User: The target is a DUF6314 family protein from Labrys.

Target sequence: MWLRHAMLPALDGRWSLDRSVDDIASGKPMAAMQGTATFTLGTAGEAIYAEHATLALEGGPAMPATRHYFYRQEEDGLAIFFDEACSQLFHRLILEEGESGLVGADLHLCAPDRYDSRYEFRSDGSFAVVHVVEGPRKSYVSRTSYLR

Starting antibody Fv, numbered sequentially along each chain: VH: EVQLQESGPSLVKPSQTLSLTCSVTGDSITSGDLSWIRKFPGNKLEYMGYIDFEGFALYHPSLKSRISITRDTSKNQYYLQLNSVTTEDTATYYCARDEMDYWGQGTSVTVSS VL: DIVLTQSPATLSVTPGDSVSLSCRASQSVGTNLHWYQQKSHESPRLLIKYASTLMSGIPSRFSGSGSGTDFTLSINSVETEDFGMYFCQQSNSFAYTFGGGTKLEIK

The two are predicted to dock like this:
Amino acid sequence: MWLRHAMLPALDGRWSLDRSVDDIASGKPMAAMQGTATFTLGTAGEAIYAEHATLALEGGPAMPATRHYFYRQEEDGLAIFFDEACSQLFHRLILEEGESGLVGADLHLCAPDRYDSRYEFRSDGSFAVVHVVEGPRKSYVSRTSYLR
Amino acid sequence: EVQLQESGPSLVKPSQTLSLTCSVTGDSITSGDLSWIRKFPGNKLEYMGYIDFEGFALYHPSLKSRISITRDTSKNQYYLQLNSVTTEDTATYYCARDEMDYWGQGTSVTVSS
Amino acid sequence: DIVLTQSPATLSVTPGDSVSLSCRASQSVGTNLHWYQQKSHESPRLLIKYASTLMSGIPSRFSGSGSGTDFTLSINSVETEDFGMYFCQQSNSFAYTFGGGTKLEIK
């Protein structure tokens, strides 16, 4: 069960992740990734998100990949930052009830690119993130599913 | 103008971890990508991996899980960590911005007992 | 991995000569092929991106051509500052790779 004011304790720990990246214009797959994500709780309503994954491209070798974010608990949702000092905001999510869990969305502008993102925290305990990324040199959809 | 400067130890013992810093001036690191490249003795260049503006990092498969590329946007710095080094990791290490238009001057690292 | 084979390994010329350096890819890289120059004790410098686009500040005597698997860097009327190593690099497929280099040296 997800509580919008207490998301980080429910996120804490290790998650299996599965990610697909598809080109928007053609609909063709660009990448597939599998791995783990770990939320590590801090002492002041924050958590470090770390992912360690393998990227698989058509006909190519498996390639290691990593990513880090810094989450902060807010009264009605989450704030997600690029840096540990939480000074460079990626997304601020207000979490609201949807059909089968909590949903949040936000737009991040990293000129000239746009990041339209949707987070779904599902009633079965899983969660998913969709990023729609569009810019002069970027046009893709990234879909990630997280399971325990 | 964007300037890049690598720093770190020049000598590392086998089995230890090599840690390097790339300091960026003249631009914010949230506006571009950074690559790490190394040049072995004998003039062979190897692309090690990159970290994009979002913080996503992708690595050369030969380096497996030994490599980590990270950043601190508040310090405008990127970091390379290479675990369990051997003498075969002896090289000059470079950071390079975006489509490798801008390169640091390089830092020479010797792995030796 | 995509292997880039550069030839010749060494090219000895007199200033004023015109030269061509070859880079061949083990599979198509489209136009995602880039050329770098590295002089002794310096960092690599990007000369040509995407096979044929000359970078700002690079002399017009440099040019690039090719697509797919066969690429050429041409230098019209080599000058003394042009001696050094030349590398090709592909960005079509990760992991990106470099060629073994061509040494351009004075005869």
């Amino acid at each position: 069960m997800w509580l919008r004011h207490a998301m980080l304790p429910a996120l804490d720990g290790r998650w299996s992740l599965d990610r697909s990246v598809d080109d928007i214009a053609s609909g063709k797959p660009m990448a597939a990734m599998q791995g783990t994500a770990t939320f590590t709780l801090g002492t002041a309503g924050e958590a470090i998100y770390a992912e360690h994954a393998t990227l698989a491209l058509e006909g190519g070798p498996a390639m290691p990949a990593t990513r880090h974010y810094f989450y902060r608990q807010e009264e009605d949702g989450l704030a997600i930052f690029f840096d540990e000092a939480c000074s460079q905001l990626f997304h601020r999510l207000i979490l609201e009830e949807g059909e089968s869990g909590l949903v949040g969305a936000d737009l991040h502008l990293c000129a000239p690119d746009r990041y339209d993102s949707r987070y779904e925290f599902r009633s079965d305990g899983s969660f998913a993130v969709v990023h729609v990324v569009e810019g002069p040199r970027k046009s893709y959809v990234s879909r990630t599913s997280y399971l325990r | 103008e964007v300037q890049l400067q690598e720093s770190g130890p020049s000598l590392v013992k086998p089995s230890q971890t090599l840690s390097l810093t790339c300091s960026v001036t003249g631009d914010s690191i949230t506006s571009g990508d950074l690559s790490w490249i190394r040049k072995f003795p004998g003039n062979k260049l190897e692309y090690m991996g990159y970290i994009d503006f979002e913080g996503f990092a992708l690595y050369h498969p030969s380096l497996k899980s030994r490599i980590s590329i990270t950043r601190d946007t508040s310090k405008n710095q990127y970091y390379l960590q290479l675990n369990s080094v051997t003498t075969e990791d002896t090289a000059t290490y470079y950071c390079a911005r975006d489509e490798m238009d801008y390169w640091g001057q390089g830092t020479s690292v010797t792995v030796s007992s | 991995d995509i292997v880039l084979t550069q030839s010749p390994a060494t090219l000895s010329v007199t200033p004023g000569d015109s030269v061509s350096l070859s880079c061949r890819a083990s599979q198509s890289v489209g136009t995602n092929l880039h050329w770098y120059q590295q002089k002794s004790h310096e960092s690599p410098r990007l000369l040509i991106k995407y096979a044929s686009t000359l970078m700002s500040g690079i002399p017009s005597r440099f040019s690039g051509s090719g697509s797919g698997t066969d690429f050429t860097l041409s230098i019209n009327s080599v000058e003394t500052e042009d001696f050094g190593m030349y590398f090709c690099q592909q960005s079509n497929s990760f992991a990106y790779t470099f060629g073994g280099g061509t040494k351009l040296e004075i005869k």

Expert: All structures and effects on binding described here are computed predictions, not measurements.

User: What do VH G55R, L58E and Y59Q do?

Expert: VH Gly55 grazes target Thr66, Arg67 and His68, while VH Leu58 rests against target Leu55, Met63 and Ala65. VH Tyr59 lies along target Pro64 to Thr66, hydrogen-bonding at both ends. The combination is predicted to weaken binding greatly, so the start remains the running best. No reliable complex emerges, perhaps because hydrophobic packing is lost.

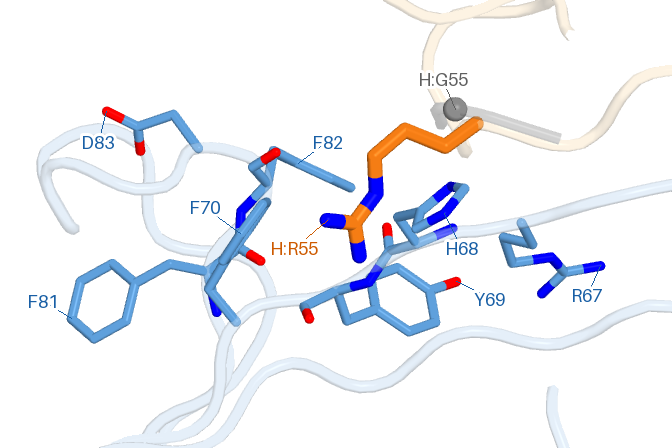
VH G55R overlaid on the earlier pose near target Arg67, His68 and Phe82, with the old side chain gray, the new orange and the target blue. In every panel, a dashed line is a polar contact in that particular model; some don't hold up in repeat predictions, and the text doesn't count them.

User: What about VH E54Y and Y59K?

Expert: VH Glu54 forms a salt bridge with target Arg67 and a hydrogen bond with target Tyr69; VH Tyr59 holds target Pro64 and Thr66. This pair is predicted to be very damaging and is dropped. The antibody cannot be placed confidently, and either loss could be responsible.

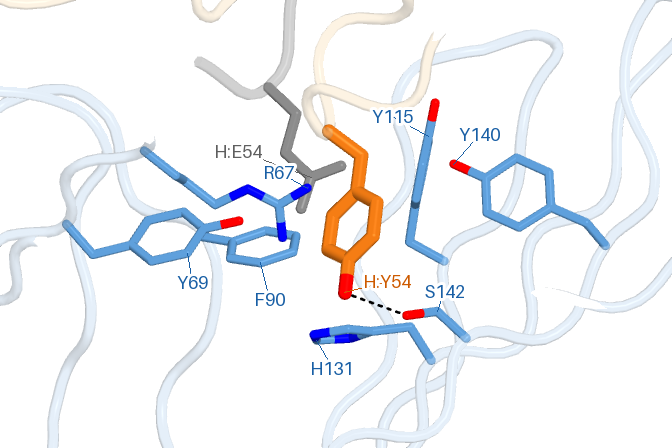
VH E54Y with target Arg67, Tyr69 and Tyr115.

User: And VH Y59L alone?

Expert: This removes the ring lying along target Pro64, Ala65 and Thr66. It is predicted to weaken binding sharply and is discarded. No dependable pose remains, suggesting that hydrophobicity alone cannot replace tyrosine's flat ring and hydrogen bonding.

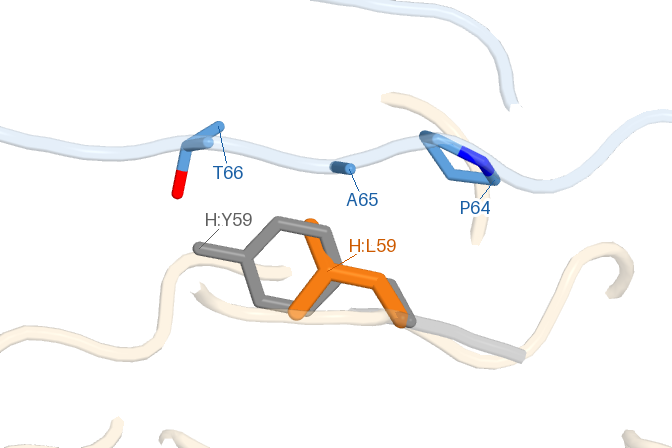
VH Y59L beside target Pro64, Ala65 and Thr66.

User: How do VH F53Y and E54D fare with VL A95P?

Expert: VH Phe53 contacts target Cys110 and Tyr115, VH Glu54 pairs with target Arg67, and VL Ala95 brushes target Met63. The design is predicted to be highly advantageous and becomes the running best.

VH Tyr53 adds hydrogen bonds to target Asp113, Tyr115 and Lys138. VH Asp54 bridges target Arg67 and Lys138, and VH Glu99 pairs with target Arg137. VL Pro95 makes no lasting contact. The richer polar network probably helps, though no mutation can be credited alone.

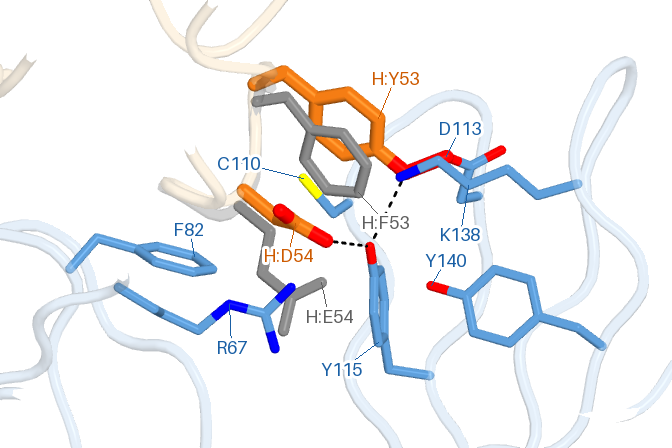
VH E54D and F53Y among target Arg67, Asp113, Tyr115 and Lys138.

User: What happens with VH G55I and L58N plus VL F94L?

Expert: VH Gly55 skims target Thr66 to His68, VH Leu58 meets target Leu55 and Met63, and VL Phe94 shares that methionine. The mutations are predicted to be severely damaging and are not kept. Without a trustworthy pose, thinner cover over this hydrophobic patch is only a possible cause.

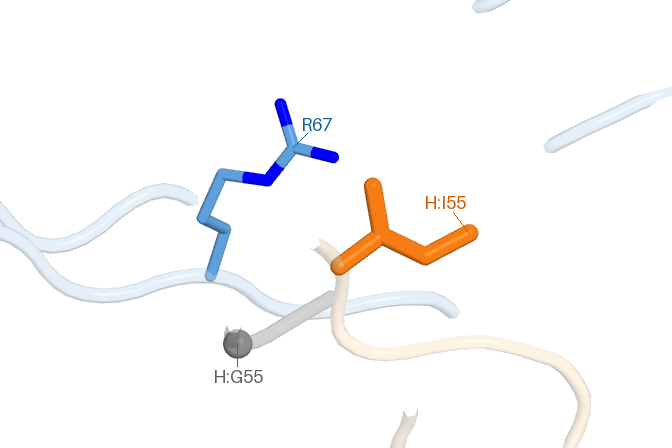
VH G55I overlaid on the earlier pose beside target Arg67.

User: And VH G55A, F56G and Y59T?

Expert: VH Gly55 makes only glancing contact, but VH Phe56 nestles among target Met33, Leu55, Ala65 and Arg67, and VH Tyr59 lines target Pro64 to Thr66. This set is predicted to weaken binding substantially, leaving the running best unchanged. The pose becomes uncertain, plausibly because two aromatic anchors disappear.

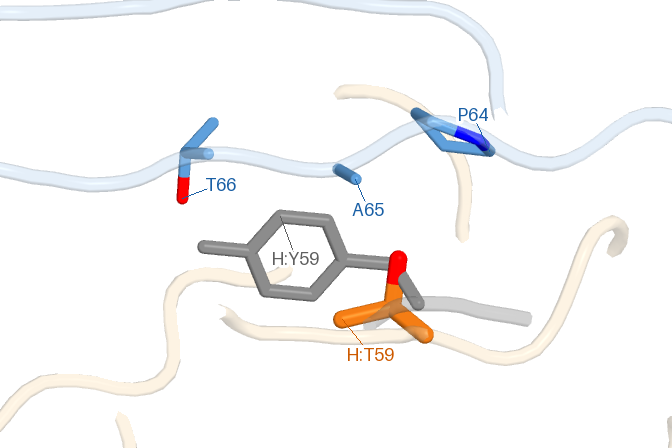
VH Y59T with target Pro64, Ala65 and Thr66.

User: What about VH G55R with L58V?

Expert: VH Gly55 lightly touches target Thr66 to His68, and VH Leu58 covers target Leu55 and Met63. The pair is predicted to strengthen binding, giving a new running best.

VH Arg55 lies against target Phe82 and hydrogen-bonds to target Gln88, while VH Val58 preserves the hydrophobic contacts. VH Ser31 gains contacts with target Cys110, Asp113 and Lys138, although VH Tyr53 and Asp54 lose hydrogen bonds. Arginine's reach may help, which suggests the first design suffers from its other mutations.

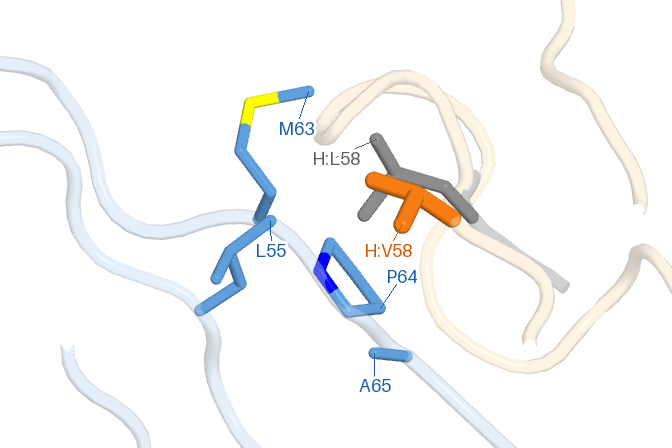
VH L58V near target Leu55, Met63 and Ala65.

User: How about VH R55F and D101I?

Expert: VH Arg55 contacts target Phe82 and Gln88, and VH Asp101 forms a salt bridge with target Arg137. Replacing both is predicted to be strongly damaging, so both stay. In the variant, VH Phe55 meets target Arg67 and Phe82 without the hydrogen bond, VH Ile101 finds no stable partner, and the pose shifts. Either lost polar link may matter.

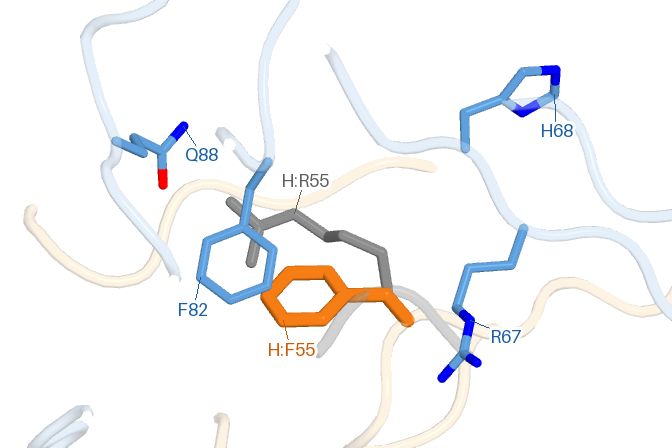
VH R55F with target Arg67, Phe82 and Gln88.

User: What do VH A57G, VL K49S and VL P95F do?

Expert: VH Ala57 bonds backbone to backbone with target Thr66, VL Lys49 sits near the similarly charged target Arg137, and VL Pro95 now touches target Met63. These mutations are predicted to weaken binding greatly and are set aside. The backbone bond and methionine contact survive, so local contacts explain little. Added loop flexibility, or the lost salt bridge between VH Asp52 and target Lys138, might contribute.

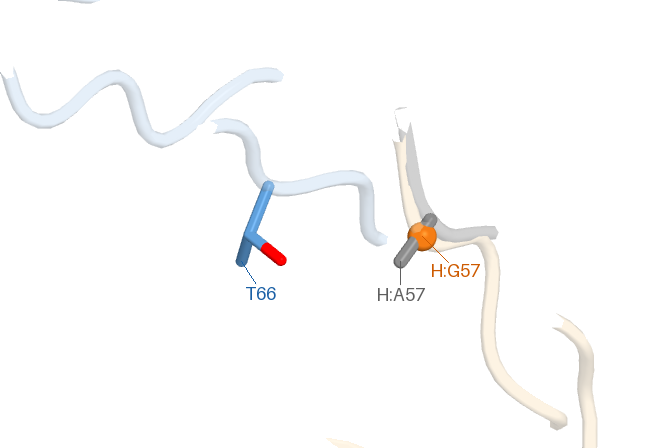
VH A57G beside target Thr66.

User: And VH T30R with Y59G?

Expert: VH Thr30 has no consistent partner, whereas VH Tyr59 rests on target Pro64 and Thr66. The design is predicted to be very damaging, and the running best stands. VH Arg30 only grazes target Gln88. VH Gly59 keeps its backbone bond to target Pro64 but loses the packing and the hydrogen bond to target Thr66, again implicating the tyrosine side chain.

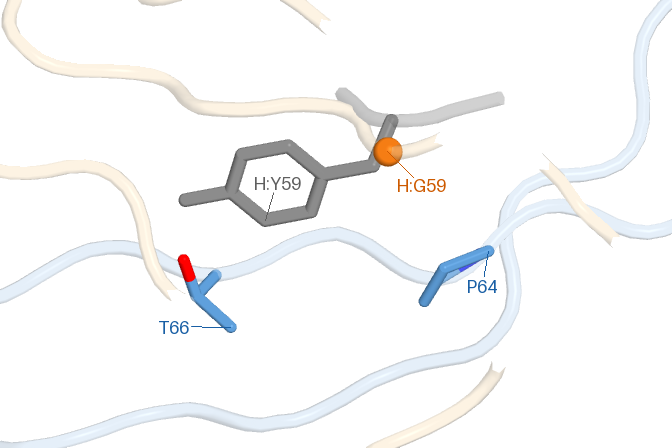
VH Y59G with target Pro64 and Thr66.

User: What does VL F94K do alone?

Expert: VL Phe94 leans on target Met63. The mutation is predicted to be advantageous and joins the running best. VL Lys94 touches both target Leu57 and Met63, probably through its long aliphatic stem. Target Arg137 also gains a salt bridge with VH Asp98 and is no longer close to VL Lys49, so some benefit may be indirect.

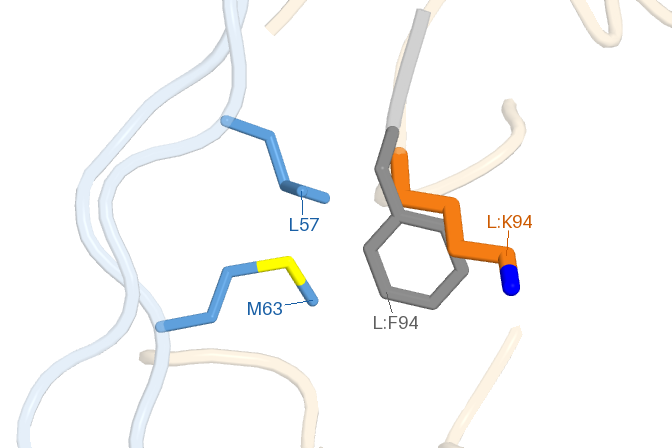
VL F94K beside target Leu57 and Met63.

User: What about VH Y53F and F56Y?

Expert: VH Tyr53 sits among target Phe82, His108, Cys110 and Tyr115, hydrogen-bonding to the histidine. VH Phe56 contacts target Met33, Ala65 and Arg67. The swap is predicted to weaken binding sharply and is dropped.

VH Phe53 touches only target Lys138, while VH Tyr56 adds target Glu51. VH Asp54 trades target Arg67 for Lys138, and VH Asp52 loses its salt bridge. Moving a hydroxyl between rings apparently rearranges the polar network, though either mutation could be the cause.

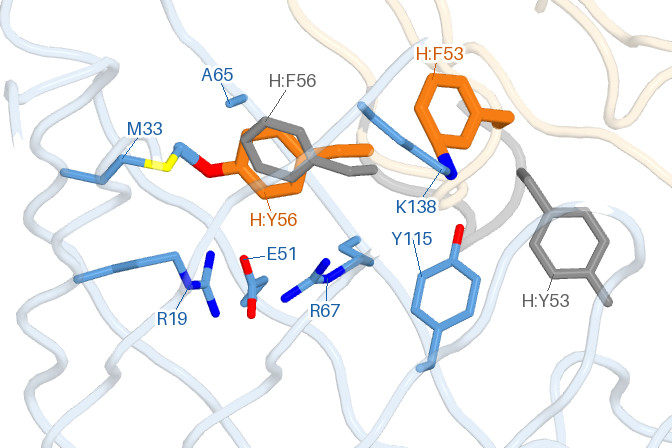
VH F56Y and Y53F among target Met33, Glu51, Arg67 and Lys138.

User: How do VH Y53E, D54E and Y59T fare?

Expert: VH Tyr53 bonds to target His108, VH Asp54 to target Arg67 and Tyr69, and VH Tyr59 to target Pro64 and Thr66. The trio is predicted to be severely damaging and is not adopted. VH Glu53 pairs with target Lys138 but approaches the negative target Asp113. VH Glu54 preserves aspartate's contacts, and VH Thr59 keeps only the backbone bond. Repulsion and the two missing rings are plausible causes.

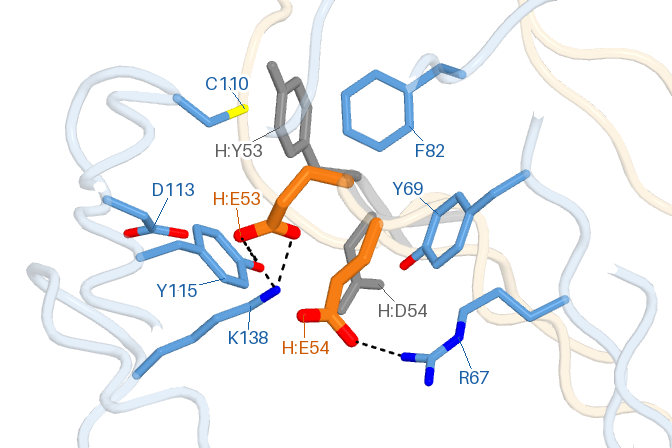
VH Y53E and D54E with target Arg67, Asp113, Tyr115 and Lys138.

User: And VH S31N with R55M?

Expert: VH Ser31 touches target Asp113, and VH Arg55 reaches target Phe82 and Gln88. The pair is predicted to be tolerated, with binding about unchanged, so the running best stays. VH Asn31 brushes target Ala111, and VH Met55 rests against target Tyr69 and Phe82. That packing may offset the lost hydrogen bond.

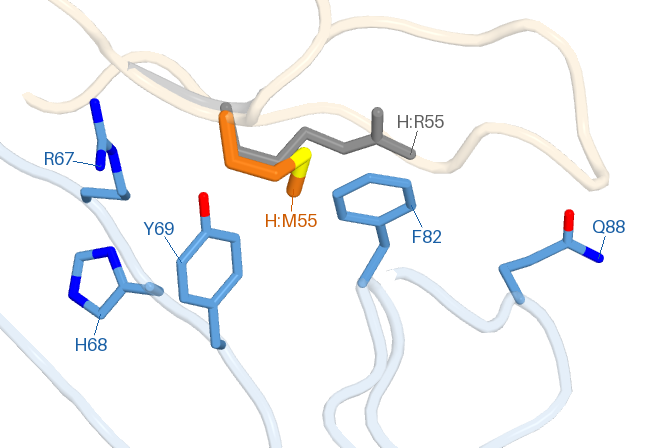
VH R55M near target Tyr69, Phe82 and Gln88.

User: Which design is best overall?

Expert: The one carrying VH F53Y, E54D, G55R and L58V with VL F94K and A95P, a combination predicted to strengthen binding greatly over the start.

Its sequence: VH: EVQLQESGPSLVKPSQTLSLTCSVTGDSITSGDLSWIRKFPGNKLEYMGYIDYDRFAVYHPSLKSRISITRDTSKNQYYLQLNSVTTEDTATYYCARDEMDYWGQGTSVTVSS VL: DIVLTQSPATLSVTPGDSVSLSCRASQSVGTNLHWYQQKSHESPRLLIKYASTLMSGIPSRFSGSGSGTDFTLSINSVETEDFGMYFCQQSNSKPYTFGGGTKLEIK

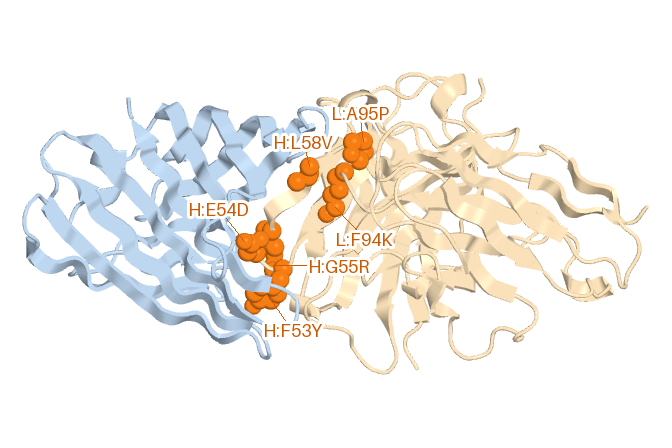
The final complex, with the target pale blue, the binder pale orange and the mutated side chains as orange spheres.

User: What does this target want from a binder?

Expert: The predictions favor an interface centered on CDR-H2. VH Tyr59 has the clearest support, lying on target Pro64 and Thr66, with the VH Ala57 backbone bonded alongside. Evidence from combined mutations favors tyrosine at VH 53, phenylalanine at VH 56, and aspartates at VH 52 and 54 facing target Lys138 and Arg67. A long, flexible arginine or methionine at VH 55 suits target Phe82.

Around target Met63, the predictions favor an aliphatic residue at VH 58 and lysine at VL 94, while target Arg137 is best met by acidic CDR-H3 residues. They argue against replacing VH Tyr59 and, less conclusively, against polar residues at VH 58, an acid at VH 53, or glycine at VH 56 or 57.